The target is an anti-sigma factor antagonist from Saprospira, possibly a single domain of the full protein. The site is a partly helical surface with adjoining loops, and the binder is an antibody Fv.

Target sequence: MTFQLEQQDEICILELDDLWNPEENQSIIQEVERLIAQGQRLFLIDLGQMQFMNSSGLAFLISILTRARSAGGELALCRISPKIEQLLLMTRLRSTFEVADSREEALNILQALTKN

Starting design: VH: DVQLQESGPSLVKPSQTLSLTCSVTGDSVTSNGWSWIRKFPGNRLEYMGYVRFSGSIYYNPSLKSRISITRDTSKNQYYLDLNSVTTEDTATYYCANLGGEYWGQGTLVTVSA VL: DIVLTQSPATLSVTPGNSVSLSCRASQSVFFILHWYQQKSHESPRLLIKFADERLSGIPSRFSGSGSGTDFTLSINSVETEDFGMYFCQQVLMRPRTFGGGTKLEIK

Folding the sequences together gives this model.
């Protein structure tokens, strides 16, 4: 697993290339929990390096989403493959996630949540 | 320690607006998400809506035309307004954080002529 | 809306015995289900989040299990302070919804 964590305009960006290993996924989830405890609320997961996702990867996305939302924040996904989009549709989760075609669009969605 | 306290009238007449206040201590209304939940006679719970850390709102579609949730960051409070109430809105109203860890004590609101 | 069906509606138990409370969802909520306790004249108290994660300060006799549509709250060796209402809540799909509750009462 390879991931990069970066900050832009109060948004924590996760770029991931696989989510097959549940133990590695859990360590990232724990890092997200620490960031939320420190005040982080907005998260972006860039899936542009992934073609496929298994149930462990789906559980990871759900875990980040629900933790961010429970803290009053939000998660957006960007650059999902057609196979990942189909998985979200088949599991009835597509409308549950904020999904954008590009990183810029996802950042705009999340930034709108910081403006009143 | 985070504490929440509901306040407002215990009796409201039909067709009026029910207005409740939640006072938050131990946390800022801008650092968490906050919700309104009600419990009807007979123990049915309904999630009414919430405000995000940023001030943006979600309303349960069943209440969308009647509900308003707002907040005042200077008073560290958030509010529920429910318009055009009927006797079916009689319930105990709770404020809570989105994670569900902190709840107010609840306030019974009776809607009666 | 996701319907959560709790059973039984009422469960009578002698202190010291163990019980299981059921929550069934009308469609999968994965593991995103919470359990609350509400005693008479009190507000709800979060016991278990995300199906099986017990909150700090909750006695170890409480445990949660399940995923998808079928969830269980187990109370090992019920104590007199445990009597009251128990609710499940799903927080994955909007609107968030609660089950109808199970009343745990002394036999």
């Amino acid at each position: 697993m390879t991931f990069q964590l970066e900050q832009q305009d109060e948004i924590c960006i996760l770029e991931l290339d696989d989510l097959w290993n549940p133990e590695e996924n859990q360590s990232i989830i724990q890092e997200v929990e620490r960031l939320i405890a420190q005040g982080q609320r907005l998260f972006l997961i860039d899936l542009g390096q992934m073609q496929f996702m298994n149930s462990s990867g789906l559980a990871f996305l759900i875990s980040i989403l629900t933790r961010a939302r429970s803290a009053g924040g939000e998660l957006a996904l960007c650059r999902i493959s057609p196979k990942i989009e189909q998985l979200l549709l088949m599991t009835r989760l597509r409308s549950t996630f904020e999904v954008a075609d590009s990183r810029e669009e996802a950042l705009n969605i999340l930034q709108a949540l910081t403006k009143n | 320690d985070v504490q929440l306290q509901e306040s407002g009238p215990s009796l409201v007449k039909p067709s009026q607006t029910l207005s409740l206040t939640c006072s938050v201590t131990g946390d800022s209304v801008t650092s968490n998400g906050w919700s309104w939940i009600r419990k009807f006679p007979g123990n049915r719970l309904e999630y009414m809506g919430y405000v995000r850390f940023s001030g943006s709102i979600y309303y349960n579609p069943s209440l969308k035309s009647r509900i308003s949730i707002t907040r005042d960051t200077s008073k560290n409070q958030y509010y529920l307004d429910l318009n055009s109430v009927t006797t079916e809105d009689t319930a105990t109203y709770y404020c809570a954080n989105l994670g569900g860890e902190y709840w107010g004590q609840g306030t019974l609101v009776t809607v009666s002529a | 809306d996701i319907v959560l069906t709790q059973s039984p509606a009422t469960l009578s138990v002698t202190p010291g015995n163990s019980v299981s409370l059921s929550c069934r969802a009308s469609q999968s909520v994965f593991f995103i289900l919470h359990w609350y306790q509400q005693k008479s004249h009190e507000s709800p108290r979060l016991l278990i989040k995300f199906a099986d994660e017990r909150l700090s300060g909750i006695p170890s006799r409480f445990s949660g299990s399940g995923s998808g549509t079928d969830f269980t709250l187990s109370i090992n060796s019920v104590e007199t302070e445990d009597f009251g209402m128990y609710f499940c809540q799903q927080v994955l799909m909007r609107p968030r919804t609660f089950g109808g509750g199970t009343k745990l009462e002394i036999k």

Residues are numbered sequentially along each chain, not by an antibody scheme. All structures, and all gains or losses in binding, are computed rather than measured. Each trial is compared with the parent, the best design so far.

Problem: Is the heavy Leu98Ile variant a weaker or stronger partner for the target?

Solution: Stronger, by prediction, and it becomes the parent. Both side chains rest against target Ser70 from CDR-H3. Isoleucine branches closer to the backbone and may fit or steady the loop better, though the contacts show no difference.

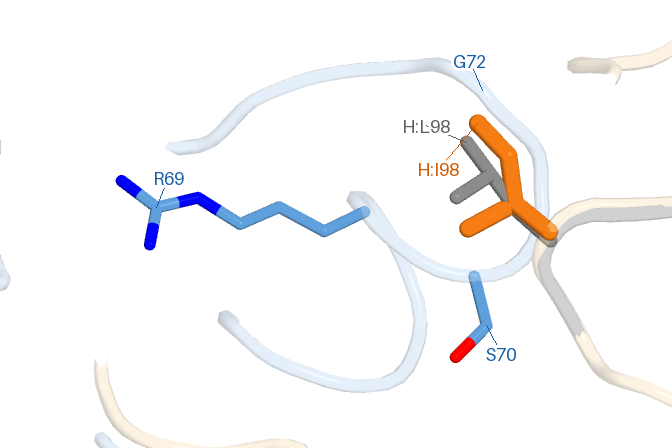
Heavy Leu98Ile, with the old side chain gray, the new one orange, and target Arg69, Ser70 and Gly72 blue. In every panel, a dashed line is a polar contact in that particular model; the text follows the consensus of the predictions, so the two can differ.

Problem: Could heavy Asn32Gly give the binder a tighter hold?

Solution: No, the predicted hold stays similar, and the parent is kept. In CDR-H1, asparagine only grazes target Ser70 and Ala71, and glycine is just as lightly engaged with target Arg41, Ala71 and Gly72. The amide seems to contribute little.

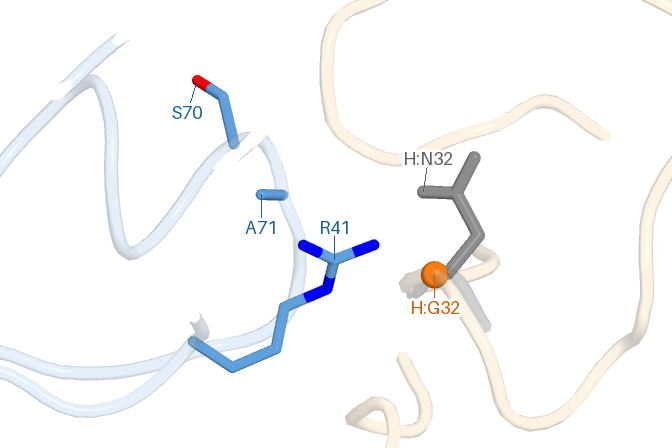
Heavy Asn32Gly beside target Arg41, Ser70 and Ala71.

Problem: Is heavy Ile98Lys a neutral change as far as binding goes?

Solution: No, it is predicted to be very detrimental. Isoleucine lies against target Ser70, whereas the lysine variant cannot be placed reliably on the target. A long, charged side chain probably suits this spot poorly.

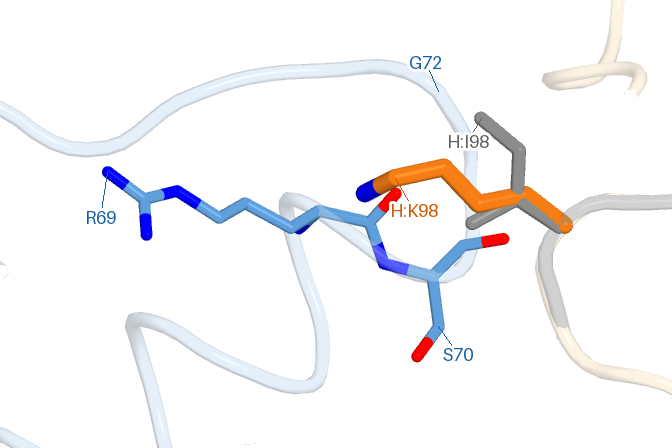
Heavy Ile98Lys laid onto the parent's pose, with target Arg69, Ser70 and Gly72.

Problem: Does heavy Ser54Ala+Ile98Lys strengthen or weaken the complex?

Solution: It greatly weakens the modelled complex, leaving no dependable structure. In the parent, heavy Ser54 of CDR-H2 hydrogen-bonds to the backbone of target Leu113 and touches target Thr114. Alanine lacks the hydroxyl, but its cost is unclear because the lysine alone already does severe harm.

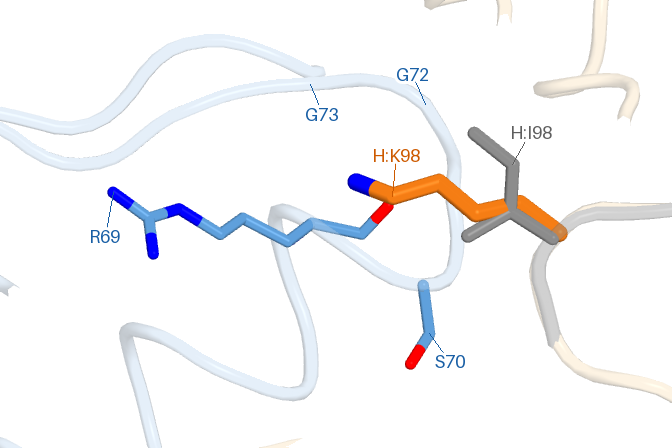
Heavy Ile98Lys laid onto the parent's pose, with target Arg69, Ser70, Gly72 and Gly73.

Problem: With heavy Gly33Thr, would the binder hold the target more firmly?

Solution: No, far less firmly, the prediction says. This CDR-H1 glycine skims target Ala71 and Gly72, and the variant has no trustworthy bound arrangement. There may be too little room for a branched side chain, or the loop may need glycine's flexibility.

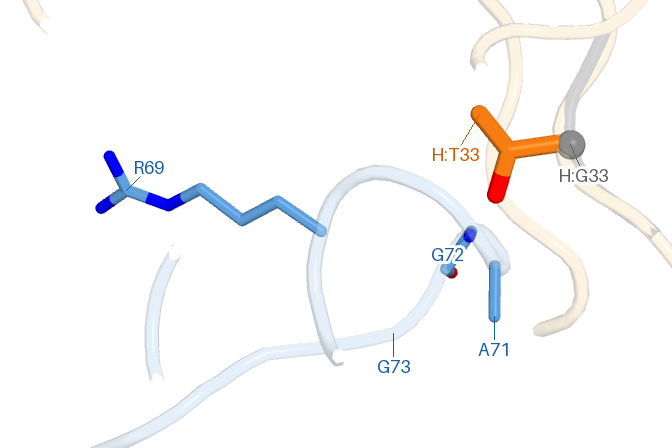
Heavy Gly33Thr laid onto the parent's pose, near target Ala71, Gly72 and Gly73.

Problem: Would you expect heavy Arg52Ala+Ser54Phe to loosen the binder's hold?

Solution: Yes, the computed hold loosens. Heavy Arg52 lies against target Gly72 and forms a salt bridge with target Glu74, while alanine scarcely reaches that glycine. The phenylalanine trades serine's hydrogen bond for packing against target Leu42, Gly73, Glu74 and Leu113, plus a backbone hydrogen bond to target Asn116. Light Arg94 also loses its bridge to target Glu74, and the new packing apparently cannot cover the losses.

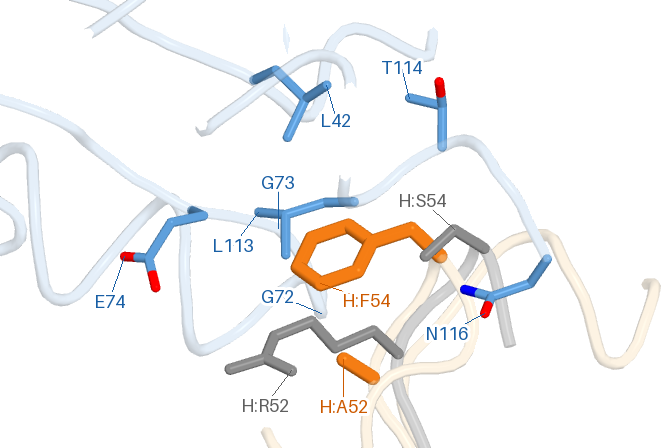
Heavy Arg52Ala+Ser54Phe among target Leu42, Gly72, Glu74 and Leu113.

Problem: Does heavy Arg52Gly + light Arg94Tyr make a weaker or stronger partner?

Solution: A much weaker one is predicted, with no reliable placement. Both arginines, in CDR-H2 and CDR-L3, form salt bridges with target Glu74 in the parent. Removing both charges may leave that carboxylate unpartnered, though neither replacement is tested alone.

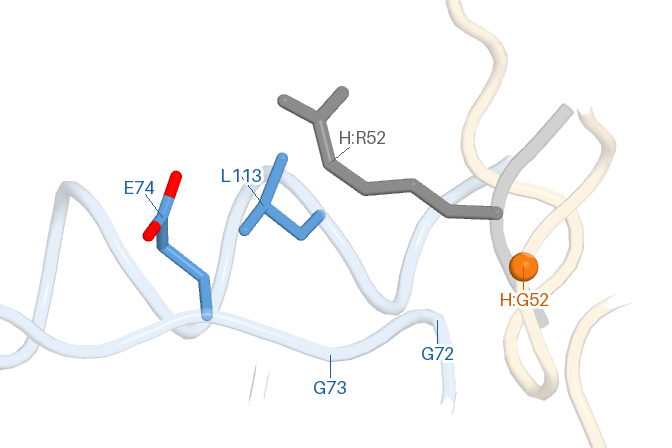
Heavy Arg52Gly with target Gly72, Gly73, Glu74 and Leu113.

Problem: Could heavy Asn32Phe+Phe53Leu tighten the hold on the target?

Solution: No, the expected hold is far looser, and the new contacts are uncertain. In the parent, heavy Phe53 covers target Arg41 and Leu42 and shares a backbone hydrogen bond with target Gly72. Leucine may cover that patch less well, or a ring at heavy position 32 may crowd target Ser70 and Ala71.

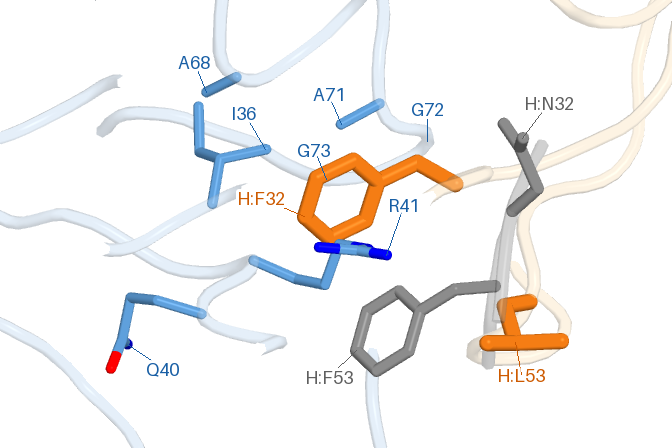
Heavy Asn32Phe+Phe53Leu laid onto the parent's pose, near target Arg41, Ala71 and Gly72.

Problem: Is heavy Asn32Asp neutral for binding?

Solution: No, it is computed to be strongly detrimental. Aspartate brushes target Ser70 and Ala71 as asparagine does, adding only a faint touch on target Gly72, so the contacts do not explain the drop. Partly burying an unpaired charge is one possible cause.

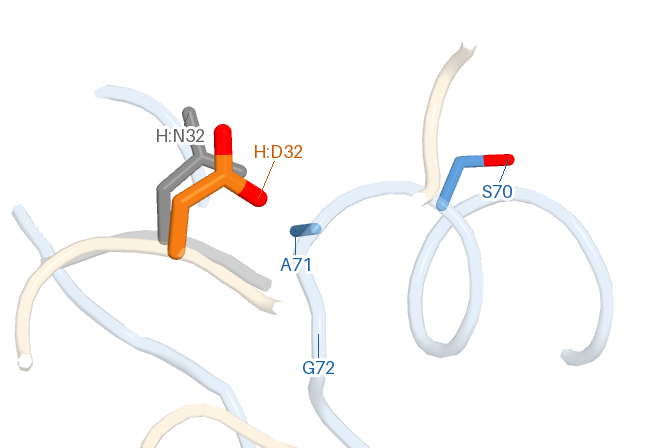
Heavy Asn32Asp beside target Ser70, Ala71 and Gly72.

Problem: Does heavy Arg52Tyr + light Phe50Asn strengthen or weaken the complex?

Solution: It weakens the predicted complex sharply. Tyrosine rests on target Gly72 and Gly73, but offers target Glu74 a hydrogen bond in place of a salt bridge. In CDR-L2, a ring lying across target Thr66 and Arg67 gives way to an amide that hardly reaches the latter. Either loss could matter.

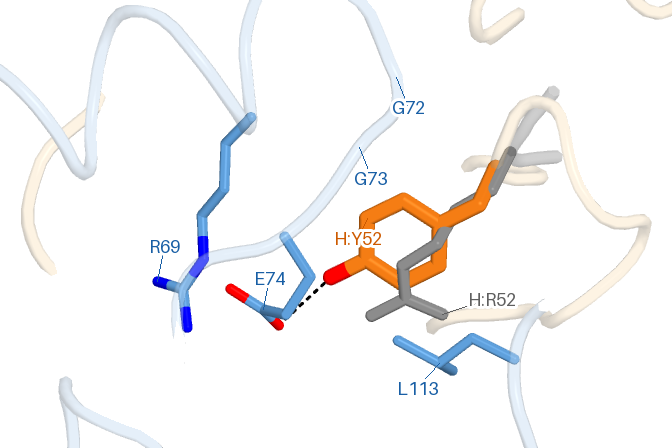
Heavy Arg52Tyr with target Gly72, Gly73 and Glu74.

Problem: Given heavy Ile57Thr+Gly99Ala, would the binder hold on more firmly?

Solution: Yes, more firmly as modelled, and both replacements enter the parent. Heavy Ala99 keeps glycine's backbone-to-backbone hydrogen bond with target Ser70 and adds packing against it. Heavy position 57 has no lasting target contact before or after. The added methyl is a plausible explanation, but an indirect effect of threonine cannot be excluded.

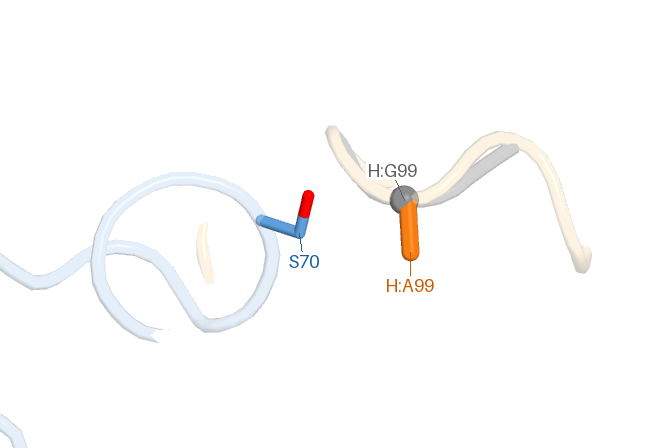
Heavy Gly99Ala next to target Ser70.

Problem: Would you expect heavy Ser31Asp+Phe53Arg to loosen the hold?

Solution: Yes, it is predicted to loosen greatly, and no credible complex emerges. In the parent, the backbone of heavy Ser31 hydrogen-bonds to target Arg41, while heavy Phe53 lies against target Arg41, Leu42 and Gly73. The new arginine may repel the target's own and sacrifice aromatic packing. The aspartate's share is unknown.

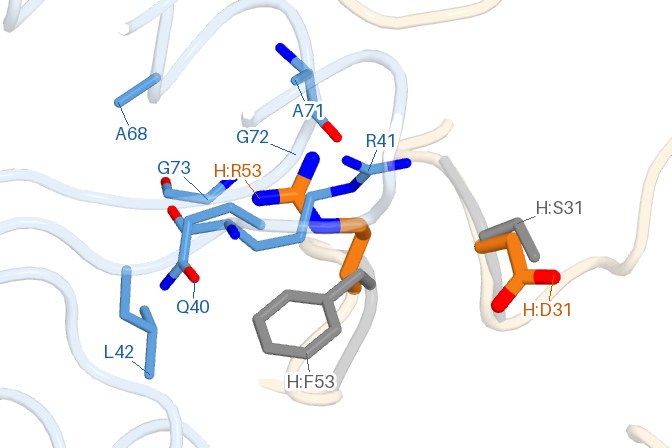
Heavy Ser31Asp+Phe53Arg laid onto the parent's pose, near target Arg41, Leu42 and Gly73.

Problem: Is the heavy Ile98Leu + light Leu92Ile variant a weaker or stronger partner?

Solution: Weaker, it appears from the prediction. The heavy leucine still meets target Ser70 but undoes the first trial's gain. In CDR-L3, light Leu92 spans target Ile62 and Leu93, whereas isoleucine reaches only the latter. Both changes in branching may contribute.

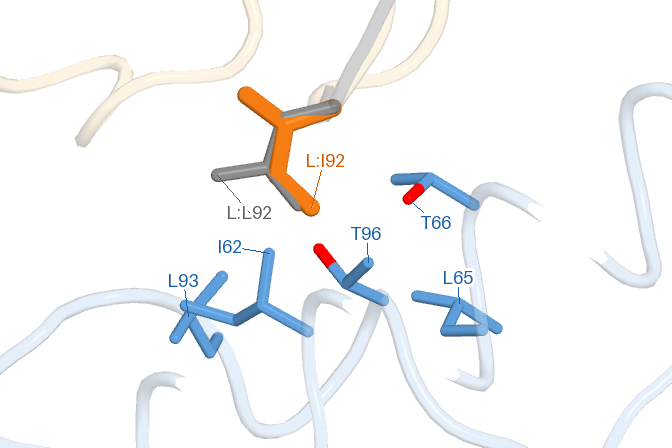
Light Leu92Ile with target Ile62, Leu65 and Leu93.

Problem: Could heavy Asn32Gly+Arg52Ala give a tighter hold?

Solution: Yes, a tighter hold is predicted, and this becomes the parent. Glycine again only skims the target. Alanine gives up the salt bridge to target Glu74 and the packing on target Gly72 and Leu113, while heavy Ser54 settles against that leucine. Light Glu53 also nears the like-charged target Glu33. These contacts do not readily explain the gain, but heavy Arg52 is evidently dispensable in this setting.

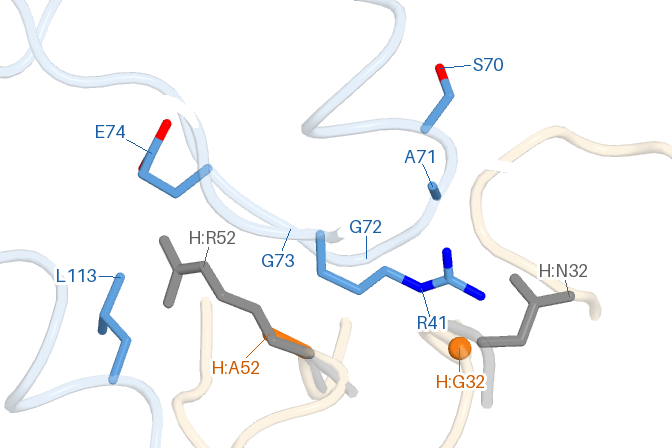
Heavy Asn32Gly+Arg52Ala with target Arg41, Gly72, Glu74 and Leu113.

Problem: Is heavy Ser56Tyr + light Met93Gln a neutral change?

Solution: No, it is detrimental to computed binding. Serine only grazes target Leu113, while tyrosine presses against it and target Asn116, but heavy Ser54 loses its packing there. Glutamine exchanges methionine's contact with target Leu93 for hydrogen bonds to target Thr96 and the backbone of target Arg92. Those bonds may not repay the cost of stripping water from an amide.

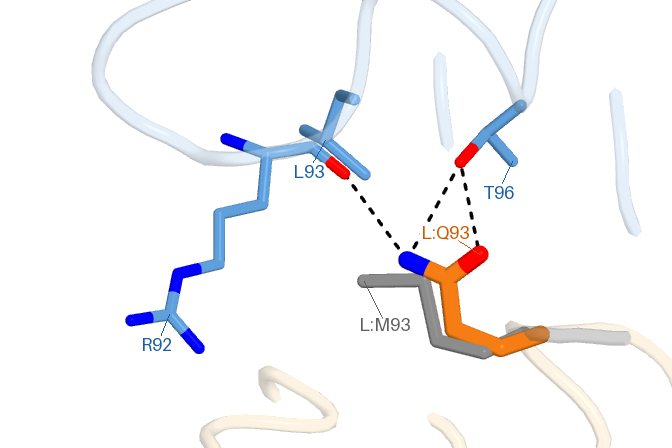
Light Met93Gln beside target Arg92, Leu93 and Thr96.

Problem: Does light Phe31Ala+Ile32Ala strengthen or weaken the complex?

Solution: It strengthens the modelled complex, and both replacements are kept. The two large CDR-L1 side chains together cover target Ala59, Ile62, Ser63 and Thr66, while the alanines retain only a faint touch on the threonine. Hydrogen bonds to target Leu113 and Arg92 also disappear. However, light Phe30 now reaches target Ala59, and light Arg94 rests against target Arg69 and regains its bridge to target Glu74. Less bulk may let these residues seat better.

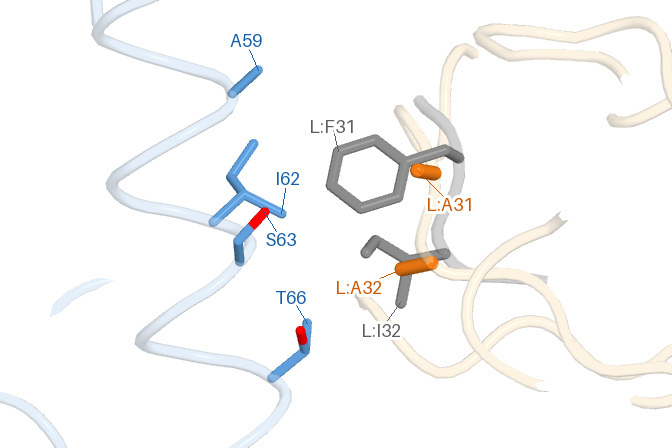
Light Phe31Ala+Ile32Ala with target Ala59, Ile62, Ser63 and Thr66.

The best design combines heavy Asn32Gly+Arg52Ala+Ile57Thr+Leu98Ile+Gly99Ala with light Phe31Ala+Ile32Ala, and is predicted to bind far better than the start.

Final design: VH: DVQLQESGPSLVKPSQTLSLTCSVTGDSVTSGGWSWIRKFPGNRLEYMGYVAFSGSTYYNPSLKSRISITRDTSKNQYYLDLNSVTTEDTATYYCANIAGEYWGQGTLVTVSA VL: DIVLTQSPATLSVTPGNSVSLSCRASQSVFAALHWYQQKSHESPRLLIKFADERLSGIPSRFSGSGSGTDFTLSINSVETEDFGMYFCQQVLMRPRTFGGGTKLEIK

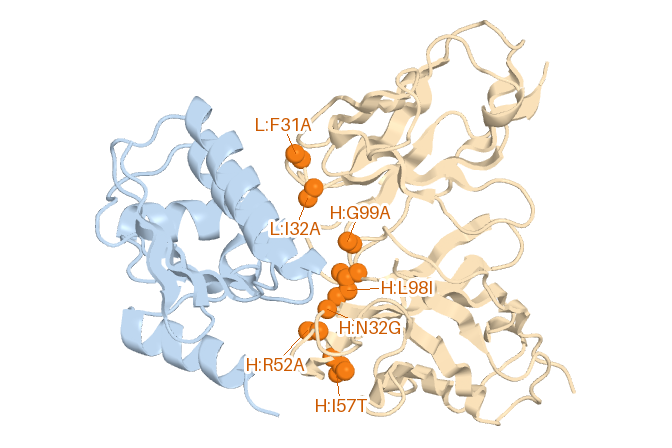
The final complex, with the target pale blue, the binder pale orange, and side chains that differ from the start as orange spheres.

For this target, the predictions favor compact nonpolar side chains against target Ser70: isoleucine at heavy 98 and probably alanine at heavy 99, with its backbone hydrogen bond. They favor keeping the aromatic heavy Phe53 over target Arg41 and Leu42, light Phe50 over target Thr66 and Arg67, and the nonpolar light Leu92 and Met93, although these are only ever changed alongside other residues. Light Phe30 covers the hydrophobic patch around target Ile62, while light Glu53 and Arg94 pair with target Arg67 and Glu74, respectively.

Small side chains are favored, as pairs, at heavy 32 and 52 and at light 31 and 32, even at the price of some contacts. The clearest things to avoid are lysine at heavy 98, aspartate at heavy 32 and threonine in place of heavy Gly33.